# Fitting a minibinder to a response regulator receiver protein

The surface this binder covers has two parts: a helical stretch with aromatic rings among charged side chains, and a loop carrying proline, isoleucine and leucine that leads into a pair of aspartates. It belongs to a response regulator receiver protein from Methylobacteriaceae, and our 72-residue minibinder meets it with two helices and their connecting loop. Every structure and outcome here is computed, and none comes from an assay.

Target: MTPPTLPLSGRRILVVEDEYFIAIEMERWLQEAGAEVAGPVPDAERALALIETESLDAAVLDIHLDGEPAYVVADRLTERGVPYLFATGEVRIAEGSDYRSHPVLGKPILDDELLRAVSQLIAH

Starting binder: SEARIVRKMIRFLLQMPSPEHAERVYESGVRLLRELGLERYLEVFREAFERWPSVSPEEIDAVADELVRRAQ

Backbone model:
Amino acid sequence: MTPPTLPLSGRRILVVEDEYFIAIEMERWLQEAGAEVAGPVPDAERALALIETESLDAAVLDIHLDGEPAYVVADRLTERGVPYLFATGEVRIAEGSDYRSHPVLGKPILDDELLRAVSQLIAH
Amino acid sequence: SEARIVRKMIRFLLQMPSPEHAERVYESGVRLLRELGLERYLEVFREAFERWPSVSPEEIDAVADELVRRAQ
């Protein structure tokens, strides 16, 4: 028997976001789409720990976590073959960097935009 | 602090680009305020939602500060 398939059913998504309400909203939106959420976690240290221990299908990264860029986390995700997108209030990504090839969502993060972007990220 | 949490919630609501987004954020925020025991902020949060259509991006911080201050 095949249950109804939600867009992100069976997927495990890391959320790195330091704003409490926004992190809870992202988790809720992803879960309503069928995903399991790793975290949400508020900083690079906790994100790196989850990357080491979890099997992840994708990640959503806030590029300005506690004044530190999310690039350390992005590098680790790349090493693990985990696709990711940035959620940022700034559109500038380091010039000439591999980070520019990844999707970027502007803030405020919207539920429909997040779900579409994560779904497309996983499909590719 | 509680005031800081609520201020950020109001800002997020006021940034929503459509009535549908604003309504979903409002309903979710009301549930969160109740879960956190912050019911004293429900009235100003509802006012933020009612004012959402008329608050411009430039006014968001001032409106959020005003509303939180009135609830303290």
């Amino acid at each position: 028997m095949t249950p109804p398939t939600l867009p992100l059913s069976g997927r495990r998504i890391l959320v790195v976001e330091d704003e409490y309400f926004i992190a809870i909203e992202m988790e809720r939106w992803l879960q309503e789409a069928g995903a399991e959420v790793a975290g949400p976690v508020p900083d690079a240290e906790r994100a790196l720990a989850l990357i080491e221990t979890e099997s992840l299908d994708a990640a959503v990264l806030d590029i300005h976590l506690d004044g530190e860029p999310a690039y350390v986390v992005a590098d680790r995700l790349t090493e693990r073959g985990v696709p990711y997108l940035f959620a940022t209030g700034e559109v500038r990504i380091a010039e000439g960097s591999d980070y520019r090839s990844h999707p970027v969502l502007g803030k405020p993060i919207l539920d429909d935009e997040l779900l579409r972007a994560v779904s497309q990220l996983i499909a590719h | 602090s509680e005031a800081r949490i609520v201020r950020k919630m109001i800002r997020f609501l006021l940034q929503m680009p459509s009535p549908e987004h604003a309504e979903r954020v409002y309903e979710s925020g009301v549930r969160l305020l109740r879960e956190l025991g912050l019911e004293r902020y429900l009235e100003v949060f509802r006012e933020a939602f009612e004012r959402w259509p008329s608050v411009s991006p430039e006014e968001i911080d001032a409106v959020a500060d005003e509303l939180v201050r009135r609830a303290q």

Each candidate makes one change to the template, the best binder so far.

## The edges of the interface

Q15D replaces the binder's Gln15, which rests against the target's Pro108. What does it do to predicted affinity?

Result: It raises it, and Asp15 enters the template. The Pro108 contact remains and no new one appears, so the contacts don't explain the gain.

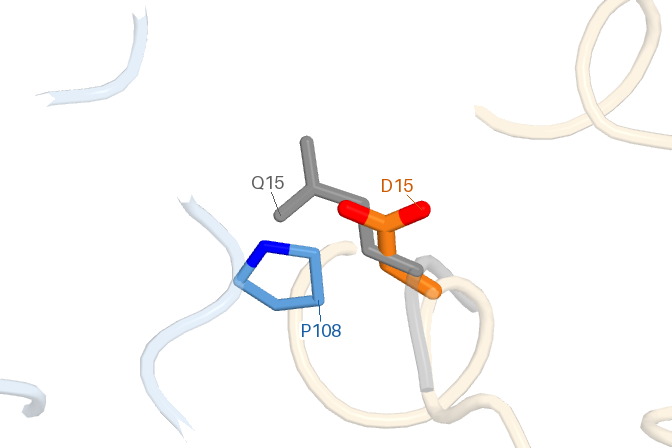
Q15D beside Pro108, with the old side chain in gray, the new in orange and the target's residues in blue. Dashes in these pictures mark polar contacts in a single prediction; only those that persist from model to model count as bonds in the text.

The binder's Leu36 only grazes the target's Tyr20. True or false: L36F is predicted to bind less tightly than the template.

Result: True, far less tightly. No reliable binding pose emerges, perhaps because the ring is too bulky here.

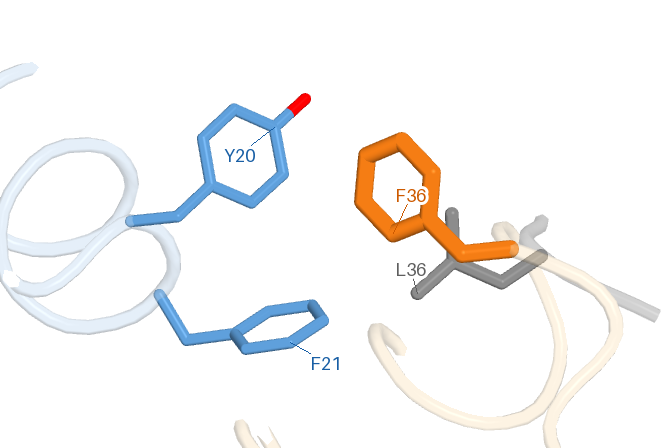
L36F with the target's Tyr20 and Phe21.

Pro17, in the binder's loop, leans on the target's Leu110. Is P17V favourable or unfavourable for modelled binding?

Result: Strongly unfavourable. The complex becomes uncertain, suggesting that proline's rigidity helps shape the loop.

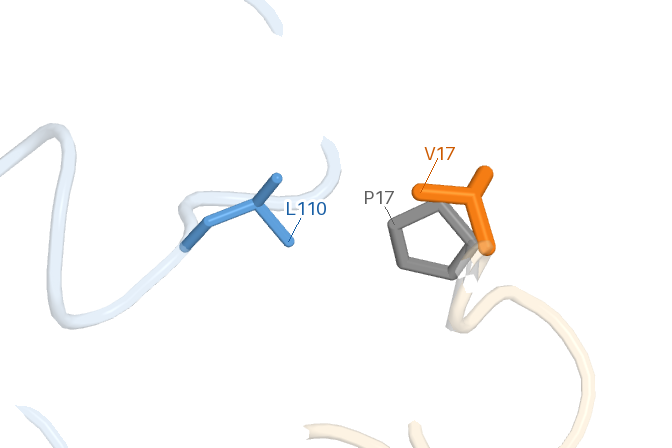
P17V, laid onto the template's pose, with the target's Leu110.

## The middle of helix 2

The binder's Val25 just brushes the target's Phe21. Is predicted binding lost with V25L?

Result: Yes, it declines sharply, with no dependable pose. Leucine branches farther from the backbone and may fit this space poorly.

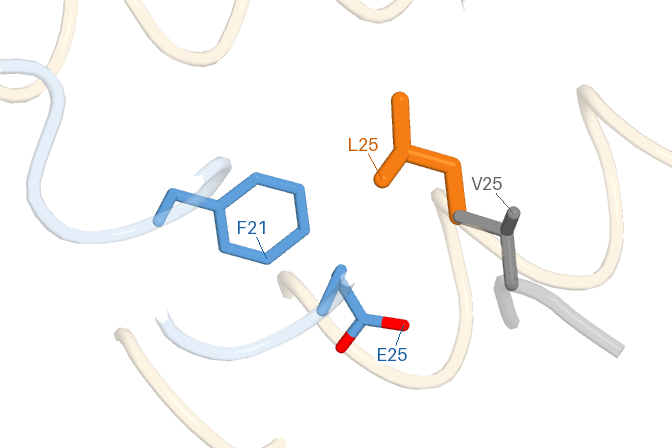
V25L with the target's Phe21 and Glu25.

V25I changes the same lightly touching valine. What happens to computed affinity?

Result: It stays about level, and the template keeps Val25. Isoleucine does pack against Phe21, and is probably tolerated because it branches close to the backbone, as valine does.

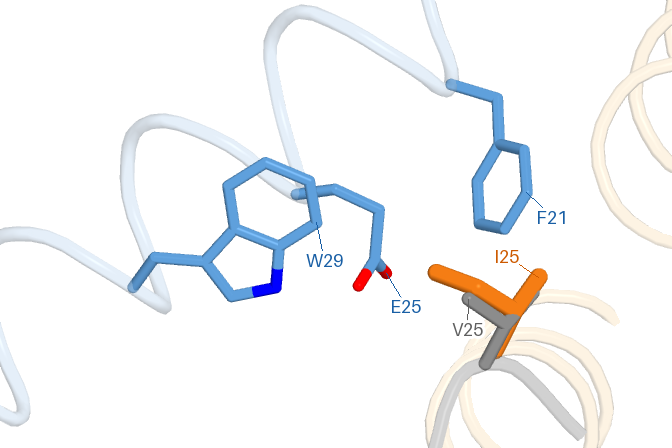
V25I with the target's Phe21, Glu25 and Trp29.

The binder's Ser28 hydrogen-bonds to the target's Glu25 and makes a backbone hydrogen bond with its Arg28. True or false: S28N weakens predicted binding.

Result: True, and greatly. The binder has no convincing placement. Asparagine can also hydrogen-bond, so its extra size may be the trouble.

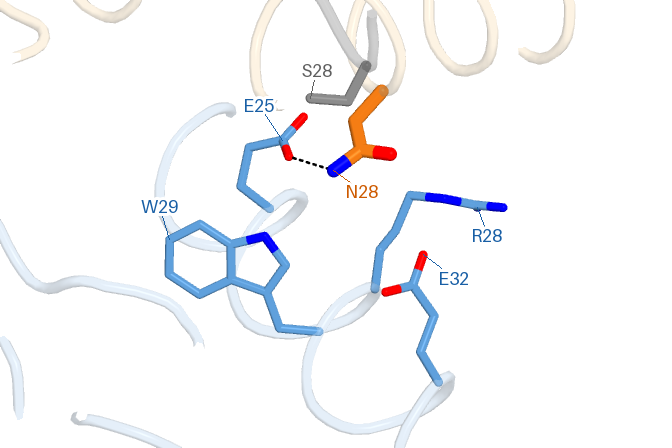
S28N with the target's Glu25, Arg28 and Trp29.

## Between the target's helix and loop

Phe12, on the binder's helix 1, lies against the target's Phe21, Trp29 and Pro108. Does F12R help or hurt modelled binding?

Result: It helps a great deal, and Arg12 joins the template. Arginine packs against Phe21, Ile22 and Glu25, forms a salt bridge with Glu25, and hydrogen-bonds to the backbone of Ile109. Its long stem and charged tip seem to suit a site that is both greasy and polar.

Elsewhere, the binder's Val25 settles against Phe21 and its Leu32 reaches Tyr20, while its Ser28 gives up the hydrogen bond to Glu25.

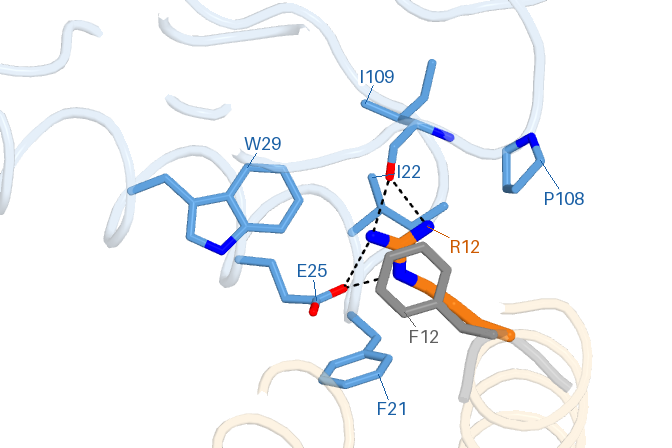
F12R with the target's Phe21, Ile22, Glu25 and Ile109.

The binder's Ser28 now nestles against the target's Phe21 and Glu25. Does S28Y cost predicted binding?

Result: Yes, heavily, and the pose is unresolved. Together with the asparagine result, this suggests there is room for only a small side chain.

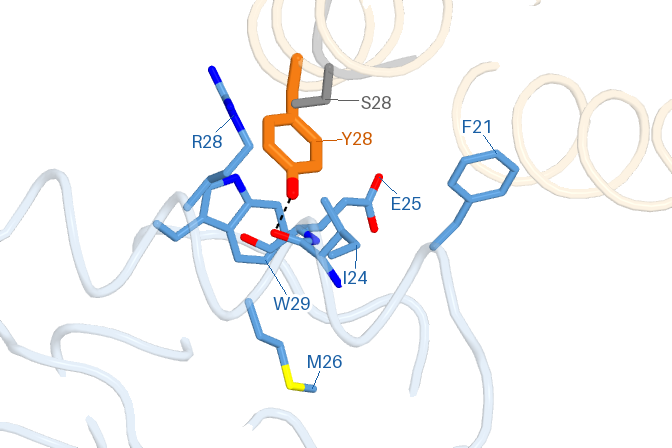
S28Y with the target's Phe21, Glu25 and Arg28.

## The binder's loop and helix 2

Met16, in the binder's loop, touches the target's Pro108 and Leu110. What does M16Y do to expected affinity?

Result: It reduces it steeply, leaving no trustworthy pose. Flexible methionine may mould to this surface in a way a stiff ring cannot.

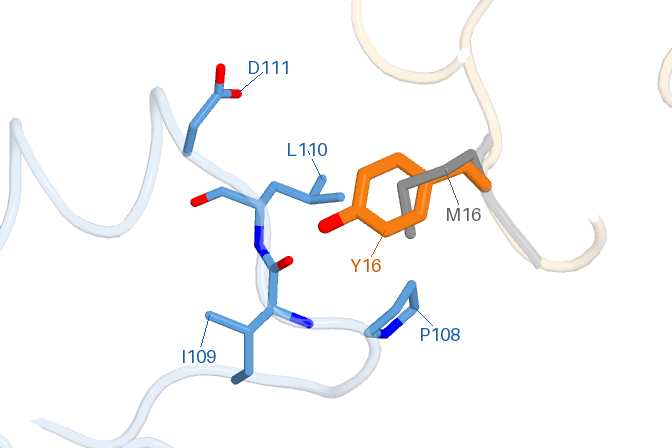
M16Y, laid onto the template's pose, with the target's Pro108 and Leu110.

The binder's Arg24 packs against the target's Asp111 and forms a salt bridge with it. True or false: R24S is predicted to loosen binding.

Result: True, by a wide margin. The docking becomes doubtful, plausibly because serine has neither the reach nor the charge for that bridge.

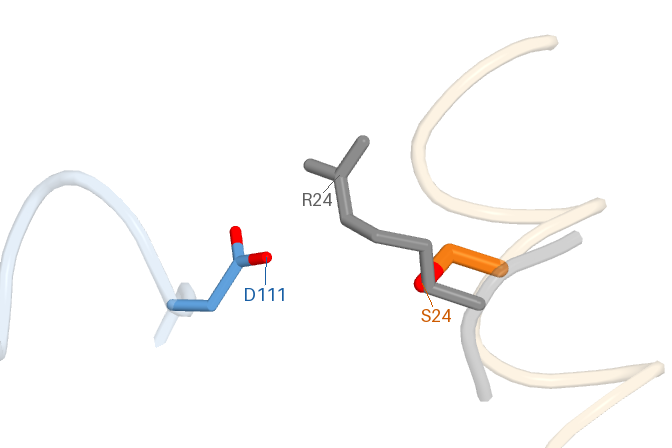
R24S with the target's Asp111.

The binder's Leu32 sits against the target's Tyr20 and Phe21. Is L32S favourable or unfavourable for computed binding?

Result: Very unfavourable. No firm pose is found, and a small polar serine would likely leave both rings poorly covered.

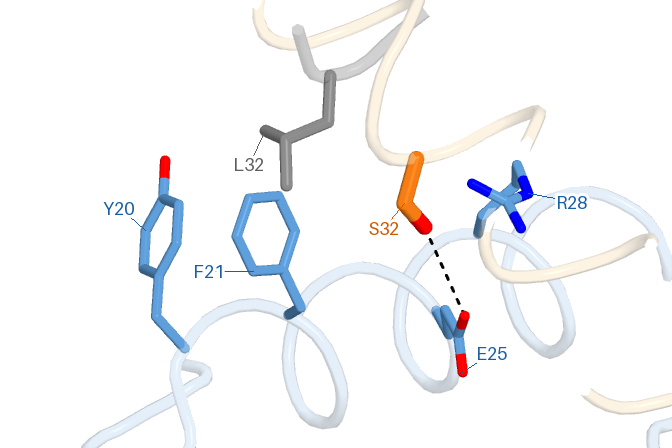
L32S with the target's Tyr20 and Phe21.

V25A shortens the binder's Val25, now packed against the target's Phe21. Is predicted binding lost?

Result: Yes, it falls a long way, with no clear placement. Alanine is probably too small and leucine the wrong shape, while valine and isoleucine fit.

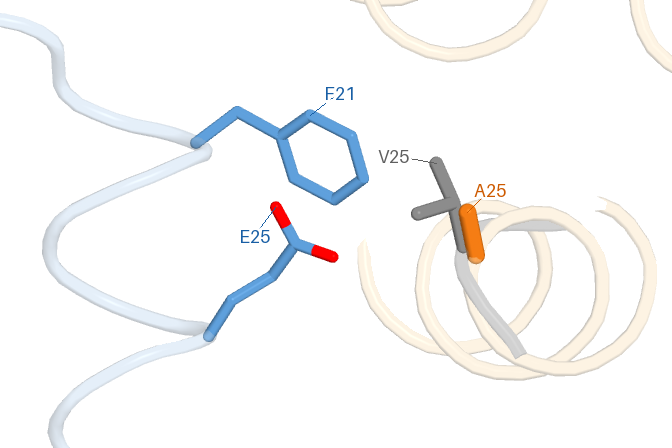
V25A, laid onto the template's pose, with the target's Phe21 and Glu25.

## The charged and aromatic contacts

The binder's Arg12 packs against the target's Phe21, Ile22 and Glu25, with a salt bridge to Glu25 and a hydrogen bond to the Ile109 backbone. How does R12Y affect predicted affinity?

Result: It lowers it markedly. Tyrosine packs against Phe21, Ile22 and Pro108 and keeps the backbone bond, and the binder's Ser28 regains its bond to Glu25. The salt bridge is gone, however, which points to charge as a large part of arginine's value.

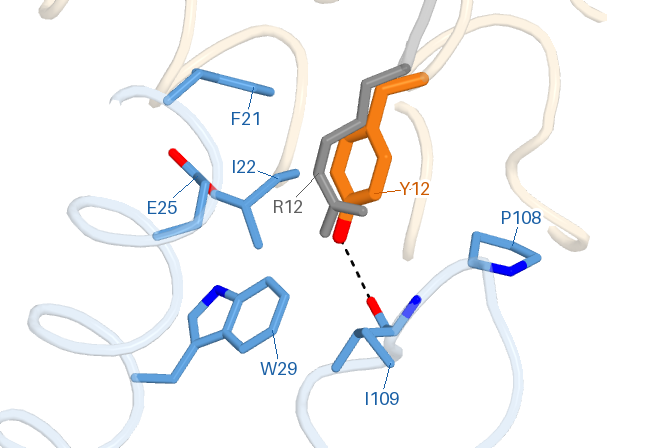
R12Y with the target's Phe21, Glu25, Pro108 and Ile109.

R24M replaces the binder's arginine that pairs with the target's Asp111. True or false: modelled binding is weaker than the template's.

Result: True, much weaker. Methionine lies against the target's Tyr20 instead, and the binder's Glu35 loses its salt bridge to the target's Arg28. As both serine and methionine fare badly, length without positive charge appears insufficient.

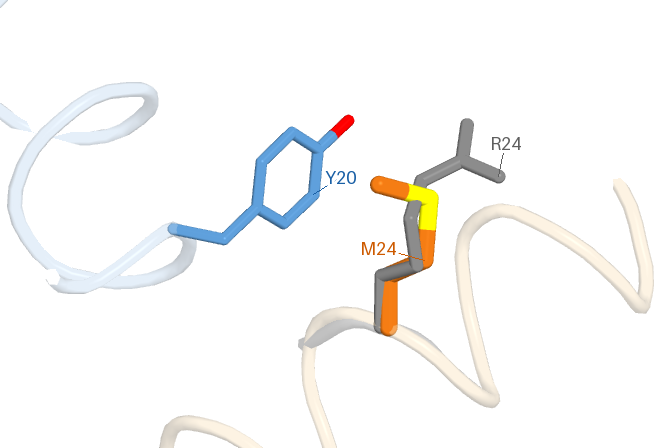
R24M with the target's Tyr20, the old binder laid onto the new pose.

The binder's Ile5 has no consistent contact with the target. Is I5L good or bad for predicted binding?

Result: Good, and Leu5 goes into the template. Leucine reaches the target's Tyr20, so the gain plausibly comes from extra hydrophobic packing on that ring.

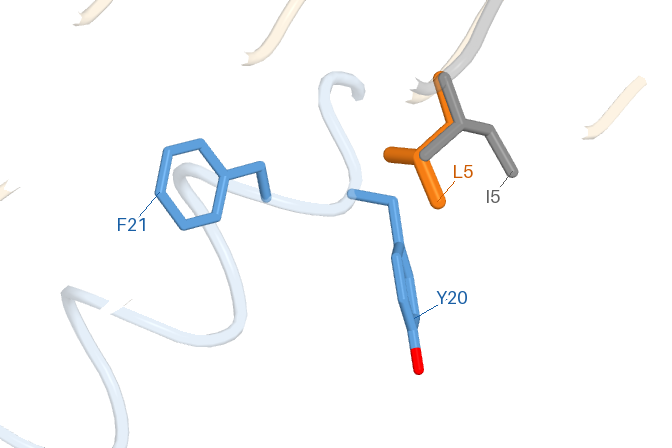
I5L with the target's Tyr20 and Phe21.

The binder's Glu35 forms a salt bridge with the target's Arg28. Does E35D sacrifice computed binding?

Result: No, it is roughly preserved, and the template keeps Glu35. The shorter aspartate makes no lasting contact, so this bridge seems to contribute little.

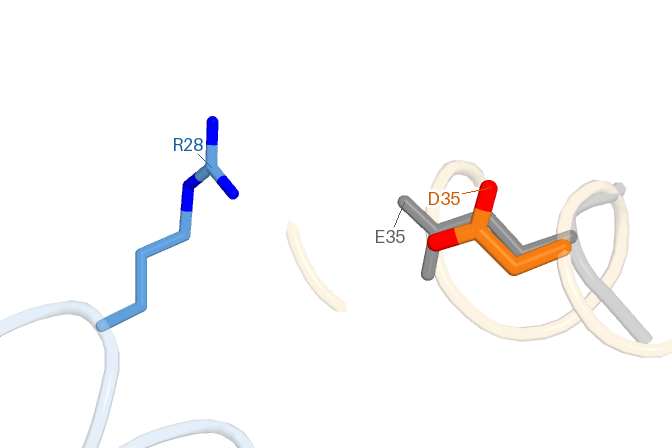
E35D with the target's Arg28.

The binder's Lys8 now only skims the target's Glu19. What does K8Y do to predicted affinity?

Result: It cuts it severely. Tyrosine packs against the target's Glu25 and hydrogen-bonds to both Glu25 and Arg28, but the binder sits in a different pose. The new contacts apparently fail to make up for the arrangement they replace.

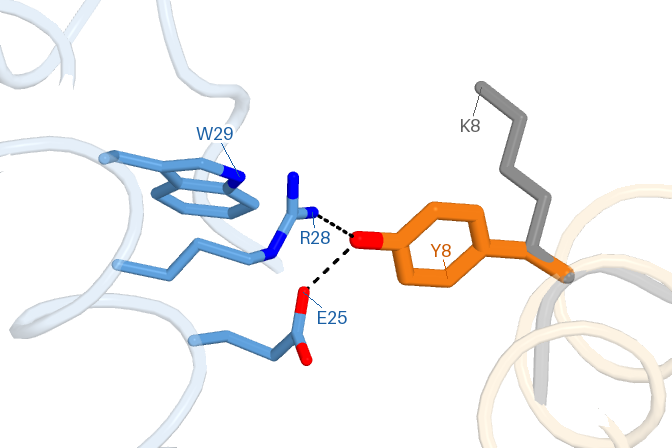
K8Y with the target's Glu25, Arg28 and Trp29, the old binder laid onto the new pose.

R12I replaces the binder's Arg12, which packs on the target's helix and links Glu25 to the Ile109 backbone. True or false: predicted binding weakens.

Result: True, drastically, and no credible pose remains. Isoleucine can make neither polar link, and like phenylalanine and tyrosine it lacks the charge this site seems to prefer.

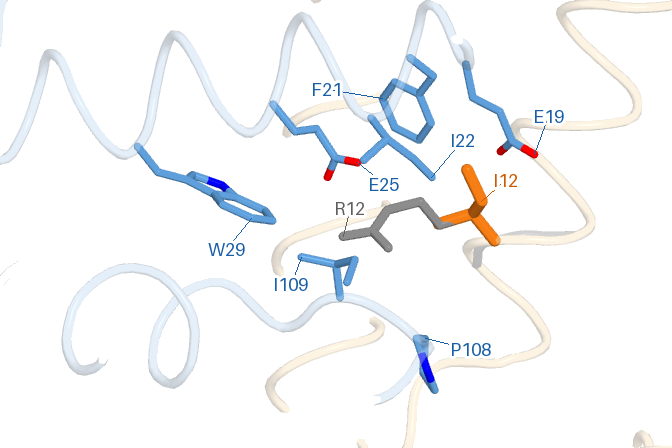
R12I, laid onto the template's pose, with the target's Phe21, Glu25 and Ile109.

## What this target wants from a binder

The best design carries Q15D, F12R and I5L. It is predicted to bind far better than the starting binder, with a confidently modelled interface.

Final binder: SEARLVRKMIRRLLDMPSPEHAERVYESGVRLLRELGLERYLEVFREAFERWPSVSPEEIDAVADELVRRAQ

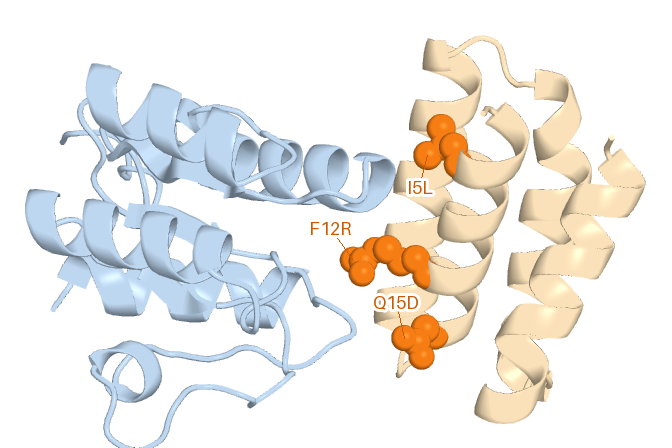
The final complex, with the target in pale blue, the binder in pale orange and the changed side chains as orange spheres.

The predictions favour two arginines on the binder: Arg12, spanning the target's Glu25 and Ile109 backbone, and Arg24, paired with its Asp111. The salt bridge from binder position 35 looks dispensable.

They also favour well-fitted hydrophobic cover for the target's Tyr20 and Phe21, from leucines at binder positions 5 and 32 and valine or isoleucine at 25. Along the target's Pro108 and Leu110, they prefer Asp15, flexible Met16 and rigid Pro17. The binder's Met9 (against Phe21) and His21 (against Leu110 and Asp112) also make contact but remain untested.

The changes to avoid, on these predictions, are removing the charge from either arginine, enlarging Ser28, shrinking Val25 or Leu32, putting leucine at 25, and adding aromatic rings at binder positions 8, 16 or 36.